Substitutions in a minibinder against an Atopobiaceae thioesterase

The target was a thioesterase from the bacterial family Atopobiaceae. The site on it was made largely of loops, with a little helix and strand, and combined a patch of aromatic and other nonpolar side chains with acidic and basic residues.

The target had this sequence: MSESNTTSQQAIDEQRRLLEKRLPVDFKEVRCLGDMELLSVAPREIRLRTHIADDALNPRGFAHGGWLFTLCDASSGALVFSHGLDCVTQNASINYLHGGWPGDTVDIDVRALHWGRTTIVNEVTLTNQDGRPLAVATMTMYVMR

The starting design was a helical minibinder of 70 residues: SSGVTPKLYRIYRNLISELAEKAKDHPEIQKAAREVDAMLNRVAAGEATKEQLYAKVAKFRRAYDKAFGS

Co-folded model of the target and the binder:
Amino acid sequence: MSESNTTSQQAIDEQRRLLEKRLPVDFKEVRCLGDMELLSVAPREIRLRTHIADDALNPRGFAHGGWLFTLCDASSGALVFSHGLDCVTQNASINYLHGGWPGDTVDIDVRALHWGRTTIVNEVTLTNQDGRPLAVATMTMYVMR
Amino acid sequence: SSGVTPKLYRIYRNLISELAEKAKDHPEIQKAAREVDAMLNRVAAGEATKEQLYAKVAKFRRAYDKAFGS
């Protein structure tokens, strides 16, 4: 039990190390995503936080649907990358539930629904600082070997 | 620099005007909209920060959500 717990913590520590290495680079390369805070790490779930800056706004003053989708896509990939795997997005579906407002905090929850050898399916939930859902996406990631 | 370009200014104006028109019968939303507008002008003039603008937007959002949210 204690050896198993220590081994599990070592795996989580490695996941965190990979995330901390990759997140600043990967998200910075997509200019509109902004800074990303890592909130928690688990084997099949990560939580991140960002905010809706001016570059994310559509002409009506809400977060652009494409920006929200890009956030889901990049975050979904991050969970897979945290295991030392590589992937591409094979399919995605998103539902936009409430508008994101300028300056809102966006909490990102990426949770694996399926973790296969070739296919990983993640659910991504975006919520604002008041717990209001902005979007929910299902992301099918193809694992590349 | 103020950090509020003409394009960004129009974007905030669109947000305020569209939602304030829908909420014309809601005095608290109208007040919050005027506060966002005033803060937008102060930020554009270099007299306030983006964070102060975001705070006014959050107040406007909460007032709007209370009246029109589920």

None of these binders was made or tested, so every structure and every effect on binding is a prediction.

The binder met the target with its first and third helices. From the first, Ile11, Tyr12, Leu15 and Leu19 lay across a surface that included the target's Leu57, Pro59, Phe62, Trp101 and Pro102. From the third, Val57, Phe60, Arg61 and Tyr64 gathered around the target's Trp101. Charged side chains on the binder paired with the target's Asp54, Arg60, Asp104, Asp130 and Arg132. Each candidate was built from the best design so far and compared with it.

The first candidate changed the binder's Lys50 to Ala, in the third helix, and predicted binding was reduced. The lysine had formed a salt bridge with the target's Asp54. Alanine has neither the charge nor the reach for that, which is a plausible explanation, although the candidate could not be placed reliably enough to examine its contacts. Lys50 stayed.

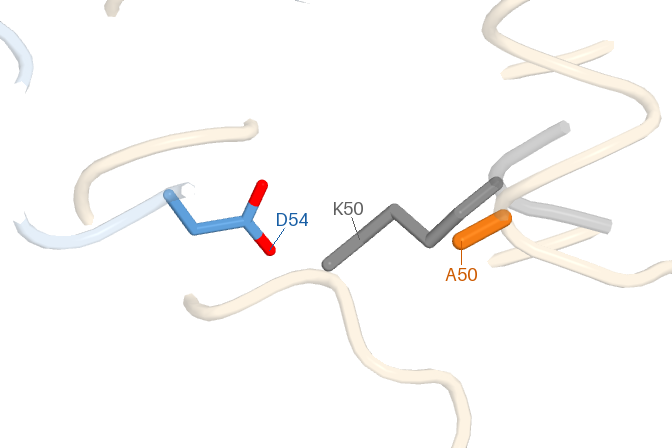
Binder Lys50 to Ala beside the target's Asp54, with the old side chain in gray, the new one in orange and the target in blue. Here and below, any dashes link polar atoms that lie close in one sampled model; a bond that most other predictions lack is treated as absent in the text.

Next came Leu8 to His, in the binder's first helix, which improved predicted binding. Leucine had rested against the target's Asp54, a greasy side chain beside a charged one. Histidine kept that contact and also reached the target's Asp55, forming a hydrogen bond with it. A polar ring probably suits this acidic spot better. The gain came despite losses elsewhere, including the hydrogen bond from the binder's Tyr54 to the target's Asp54 and the salt bridge from the binder's Arg62 to the target's Asp130. His8 was carried forward.

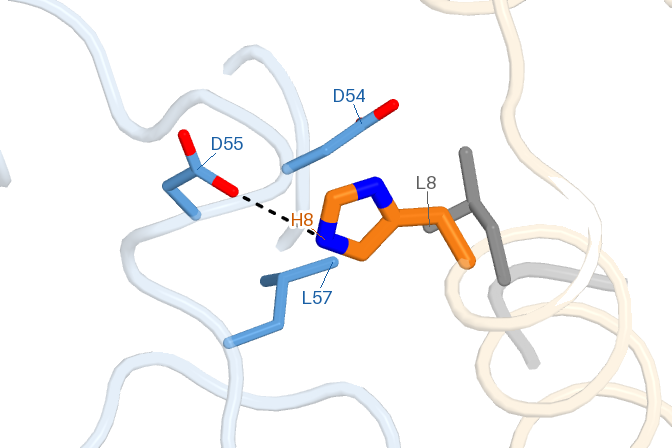
Binder Leu8 to His, with the target's Asp54, Asp55 and Leu57.

Changing Ala58 to Val in the binder's third helix improved predicted binding again. Alanine had made no lasting contact, whereas the larger valine reached the target's Gly103, where the absence of a side chain leaves the backbone open to approach. The binder's Arg61 also settled against the target's Asp104, and the Arg62 salt bridge returned. Closer packing may explain the gain. Meanwhile, the binder's Ile11 left the target's Leu57 and His8 let go of the target's Asp55, so that new hydrogen bond was no fixture. Val58 was kept.

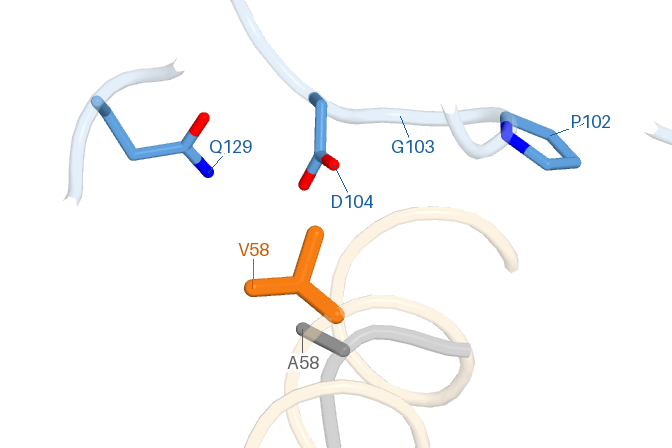
Binder Ala58 to Val, with the target's Pro102, Gly103, Asp104 and Gln129.

With Phe60 to Leu, in the same binder helix, predicted binding improved. Both side chains lay against the target's Trp101, so the local contact does not explain the difference. Elsewhere, the binder's Ile11 recovered the target's Leu57, and its Asn14 and Tyr54 gained hydrogen bonds to the target's Pro59 backbone and Asp54, respectively, while its Leu15 lost the target's Gly61. Perhaps the smaller leucine let the helices seat more comfortably. Leu60 joined the best design so far.

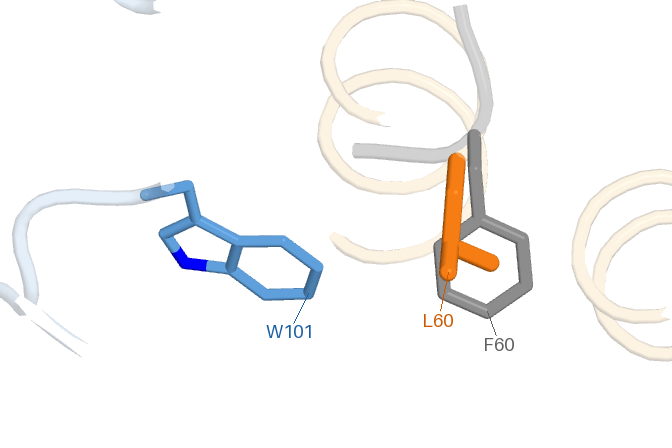
Binder Phe60 to Leu beside the target's Trp101.

At the binder's C terminus, Ser70 to Asp left predicted binding essentially unchanged. Serine had used its backbone to form a hydrogen bond with the target's Arg132, and aspartate only grazed that arginine and the target's His98. An acid near an arginine looks attractive, but a chain end may be too mobile to profit from it. The serine remained.

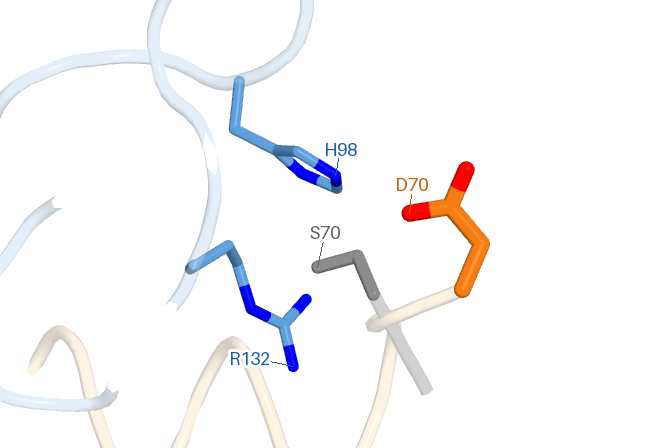
Binder Ser70 to Asp, with the target's His98 and Arg132.

Back in the binder's third helix, Arg61 to Asn greatly reduced predicted binding. Arginine had lain against the target's Trp101 and Asp104 while forming salt bridges with Asp104 and Asp130. Asparagine still touched Trp101 and made hydrogen bonds to it and to Asp104, but the salt bridges were gone, as was the contact between the binder's Val58 and the target's Gly103. A short, neutral amide apparently could not stand in for a long, positive side chain among these acids. Arg61 was retained.

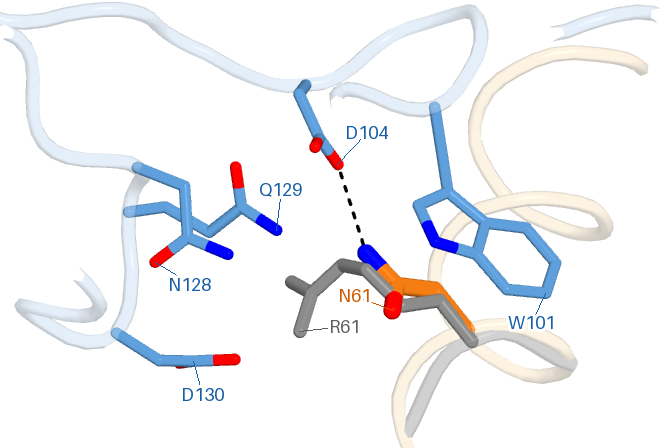
Binder Arg61 to Asn, with the target's Trp101, Asp104, Asn128, Gln129 and Asp130.

The next candidate combined Glu18 to Asp with Leu19 to Trp, both in the binder's first helix. Predicted binding was reduced. Aspartate preserved the salt bridge with the target's Arg60, and tryptophan touched the target's Phe62 as well as Trp101, which leucine had already reached. However, the binder's Lys22 now came close to the target's Arg60, putting like charges together. That repulsion, the shorter acid or the bulky ring could each have contributed, and neither substitution was tried alone. Both were dropped.

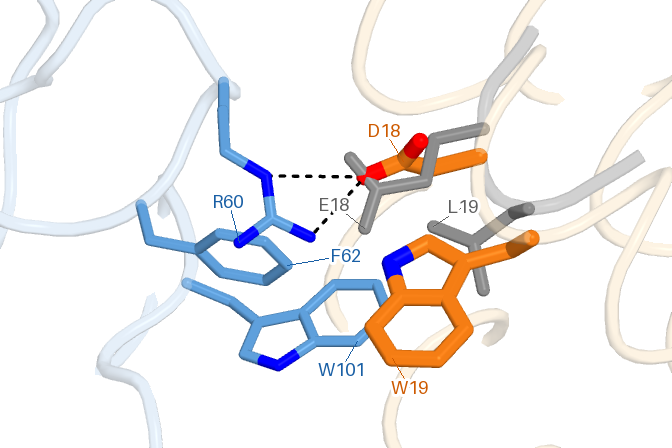
Binder Glu18 to Asp and Leu19 to Trp, with the target's Arg60, Phe62 and Trp101.

Leu15 to Ile, in the middle of that binder helix, also reduced predicted binding. Leucine had nestled against the target's Phe62 and Pro102, but isoleucine touched only Gly61. The binder's Ile11 also lost the target's Leu57, and its Asn14 lost the hydrogen bond to the target's Pro59 backbone. Isoleucine has the same atoms as leucine but branches nearer the backbone, so shape was probably the difficulty. Leu15 stayed.

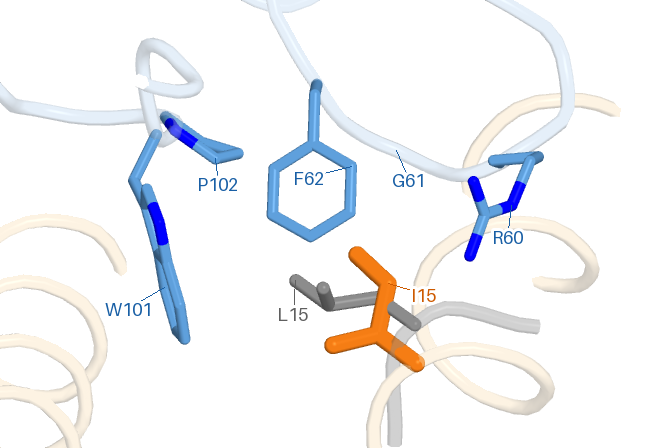
Binder Leu15 to Ile, with the target's Arg60, Gly61, Phe62, Trp101 and Pro102.

In the binder's second helix, Pro27 to Lys made no appreciable difference to predicted binding. Neither residue held any consistent contact with the target, so the new charge presumably had nothing to act on. It was not adopted.

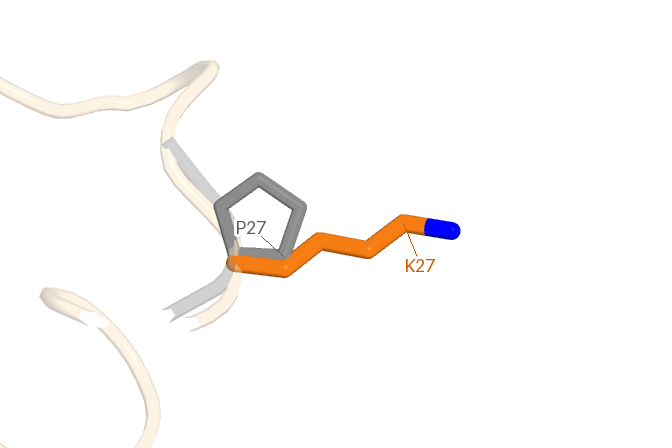
Binder Pro27 to Lys, with no target residue near enough to draw.

Another candidate changed the binder's terminal Ser70 to Tyr, and predicted binding was about the same. In place of serine's backbone hydrogen bond to the target's Arg132, tyrosine made only glancing contact with the target's His98 and Arg132. An aromatic ring seemed to find no more purchase there than the acid had, and Ser70 was left in place.

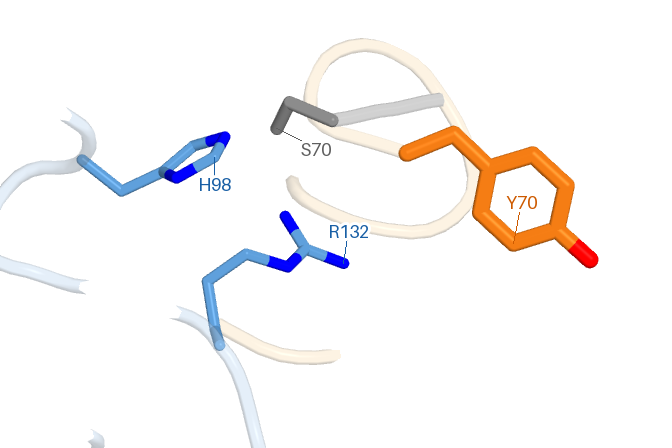
Binder Ser70 to Tyr, with the target's His98 and Arg132.

In the loop at the binder's other end, Gly3 to Lys likewise left predicted binding practically unchanged. Glycine had just brushed the target's Asp54, and lysine found no regular partner. Having an acid in the neighborhood was evidently not enough to produce a salt bridge. Gly3 remained.

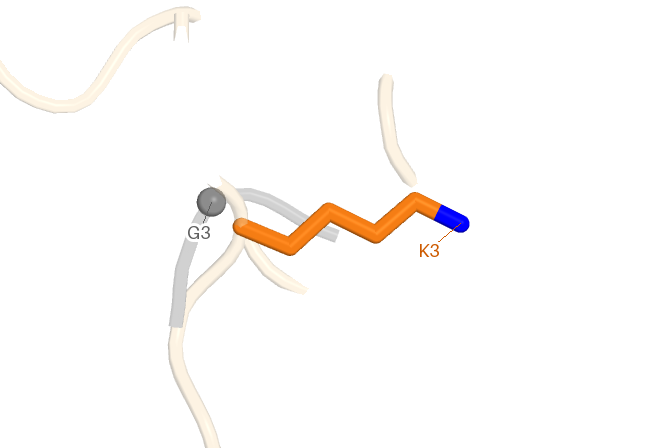
Binder Gly3 to Lys, with no target residue close enough to show.

With Arg61 to Tyr, in the binder's third helix, predicted binding was sharply reduced. No dependable arrangement of the complex emerged, so the tyrosine's contacts are unknown. A tyrosine could in principle lie against the target's Trp101, but it cannot replace arginine's salt bridges with the target's Asp104 and Asp130. Like the asparagine result, this suggested that positive charge mattered here. The candidate was set aside.

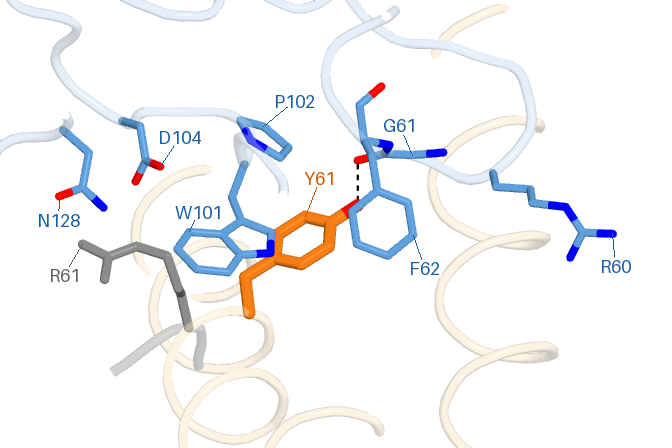
Binder Arg61 to Tyr, with target residues including Phe62, Trp101, Pro102 and Asp104.

Leu15 to Phe and Glu18 to Tyr then came together in the binder's first helix, and predicted binding hardly moved. Phenylalanine kept leucine's contacts with the target's Phe62 and Pro102 and added Gly61 and Trp101. Tyrosine gave up the salt bridge with the target's Arg60 and leaned on Phe62 instead. Farther off, the binder's His8 regained its hydrogen bond to the target's Asp55, and its Val58 lost the target's Gly103. Extra packing may have offset the lost charge pair, or both substitutions may have been neutral. Neither was kept.

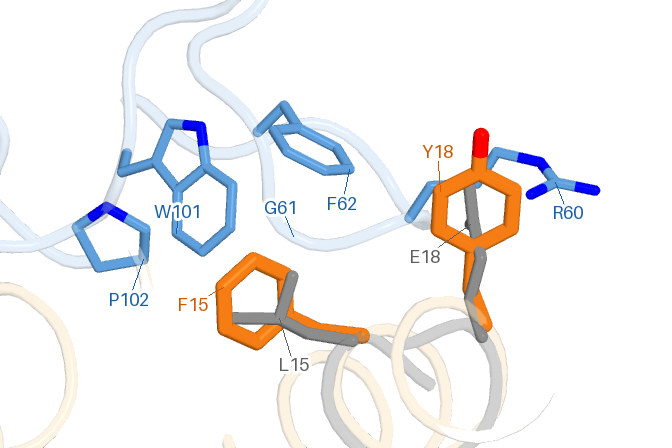
Binder Leu15 to Phe and Glu18 to Tyr, with the target's Arg60, Gly61, Phe62, Trp101 and Pro102.

Asp65 to Lys reversed a charge late in the binder's third helix, and predicted binding was greatly reduced. Aspartate had formed a salt bridge with the target's Arg132. Lysine still lay against that arginine, now positive against positive. The binder's His8 and Val58 shifted their contacts just as they had in the previous candidate, so turning attraction into repulsion is the likelier cause. Asp65 stayed.

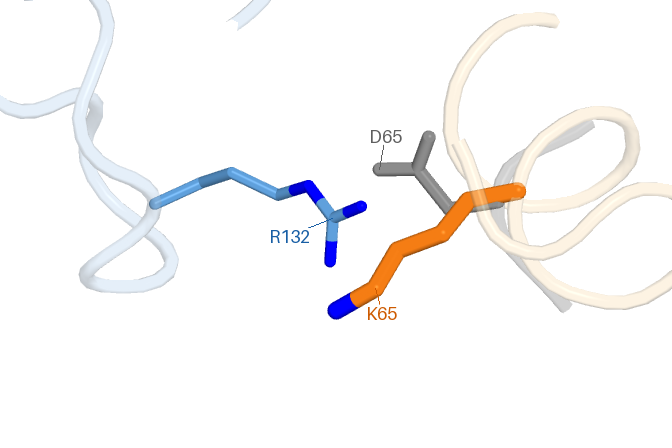
Binder Asp65 to Lys beside the target's Arg132.

Pairing Leu15 to Trp in the binder's first helix with Arg61 to Glu in its third reduced predicted binding by a wide margin. The modelled complex was too uncertain to give contacts for either. Glutamate brought a negative charge to the position that had paired with the target's Asp104 and Asp130, which fits the other losses on replacing Arg61. Tryptophan might also have crowded the target's Phe62 and Pro102, but its share cannot be separated. Both were discarded.

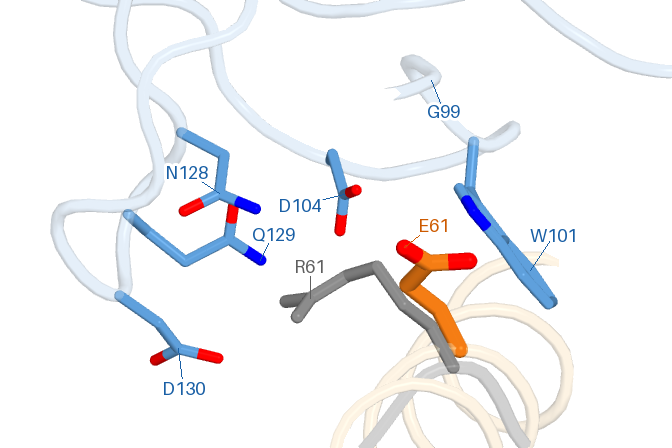
Binder Arg61 to Glu, laid onto the earlier design's pose, with target residues including Trp101, Asp104 and Asp130.

A candidate with Ile11 to Leu and Leu19 to Val, both in the binder's first helix, improved predicted binding. Their partners on the target stayed the same: Leu57 and Pro59 for position 11, and Trp101 for position 19. Between them, though, the binder's Asn14 now touched the target's Arg60, and the backbone of its Leu15 formed a hydrogen bond with that arginine's backbone. The binder's His8 traded a hydrogen bond to the target's Asp54 backbone for one to Asp55, and the binder's Tyr54 lost its bond to Asp54. The reshaped side chains may have let the helix fit the target's loop more closely, though neither can take the credit alone. Both were carried forward.

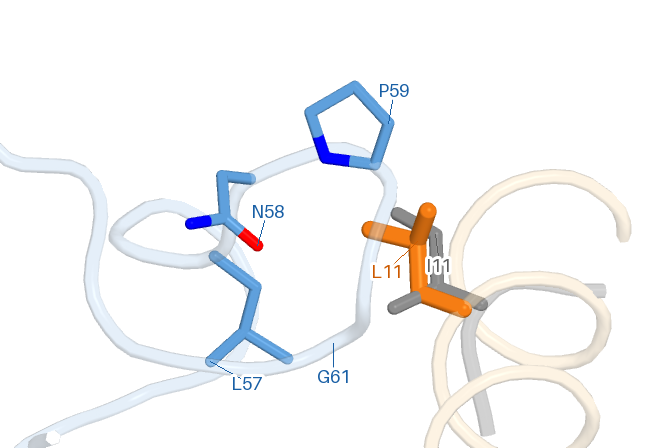
Binder Ile11 to Leu, with the target's Leu57, Asn58, Pro59 and Gly61.

Tyr64 to Leu, in the binder's third helix, strongly reduced predicted binding. Leucine touched the target's Trp101 just as tyrosine had, so the contacts alone do not account for the loss. Possibly the broad, flat ring covered the tryptophan in a way leucine could not. Leucine had been favored over an aromatic ring at binder position 60, so positions facing the same target residue can have different preferences. Tyr64 was retained.

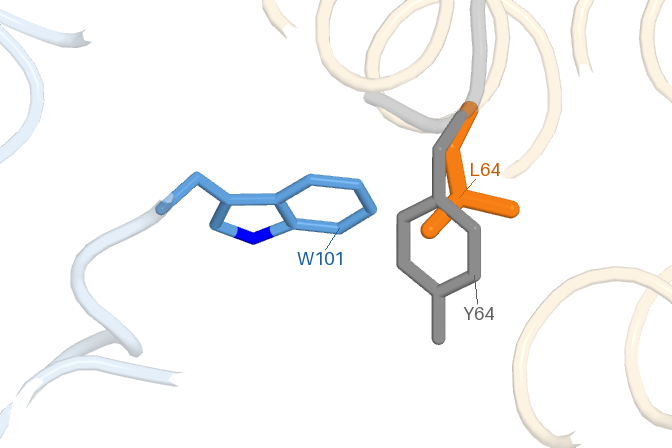
Binder Tyr64 to Leu beside the target's Trp101.

In the binder's tail, Gly69 to Trp left predicted binding effectively unchanged. Glycine had only skimmed the target's Arg132, while tryptophan rested against both that residue and the target's His98. The added contact may have been too exposed or too mobile to matter, and the substitution was not taken up.

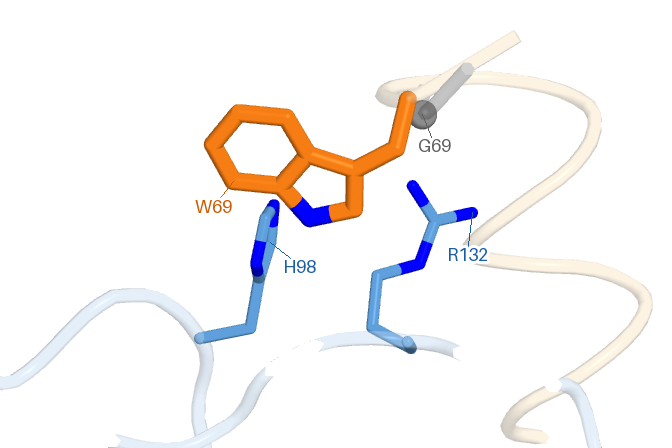
Binder Gly69 to Trp, with the target's His98 and Arg132.

The best design overall therefore carried Leu8 to His, Ile11 to Leu, Leu19 to Val, Ala58 to Val and Phe60 to Leu. Its predicted binding was greatly improved over the start, and its interface was modelled with confidence.

This was its sequence: SSGVTPKHYRLYRNLISEVAEKAKDHPEIQKAAREVDAMLNRVAAGEATKEQLYAKVVKLRRAYDKAFGS

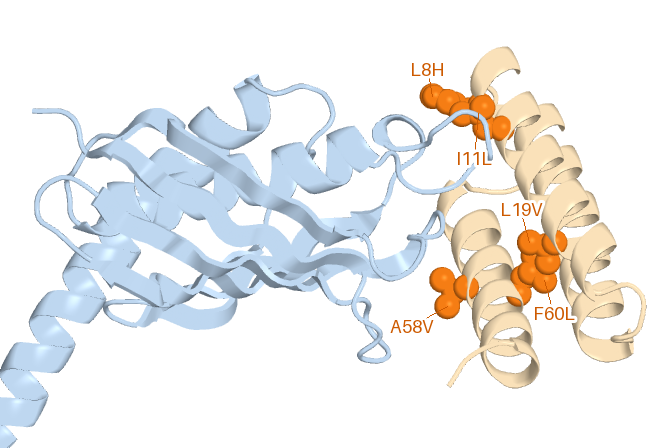
The whole final complex, with the target in pale blue, the binder in pale orange and the side chains that differ from the start as orange spheres.

So what did this target want from a binder? The predictions favored a closely fitted nonpolar core. Around the target's Trp101, that meant an aromatic tyrosine at binder position 64 and leucine at 60, with valine at 58 reaching the target's Gly103. Along the first helix, it meant leucine over isoleucine at 15, and leucine at 11 together with valine at 19. The binder's Tyr12, Asn14, Tyr54, Val57 and Arg62 also contributed contacts but were never varied.

Around that core, the predictions favored matching polarity and charge: above all the binder's Arg61 facing the target's Asp104 and Asp130, and its Asp65 facing the target's Arg132, along with its Lys50 and His8 at the target's acidic Asp54 and Asp55 patch. They argued against removing the charge at binder position 50 or 61, reversing it at 65, trading the ring at 64 for leucine, or combining aspartate at 18 with tryptophan at 19. Substitutions near the binder's ends and at position 27 offered no predicted gain, even when they added contacts.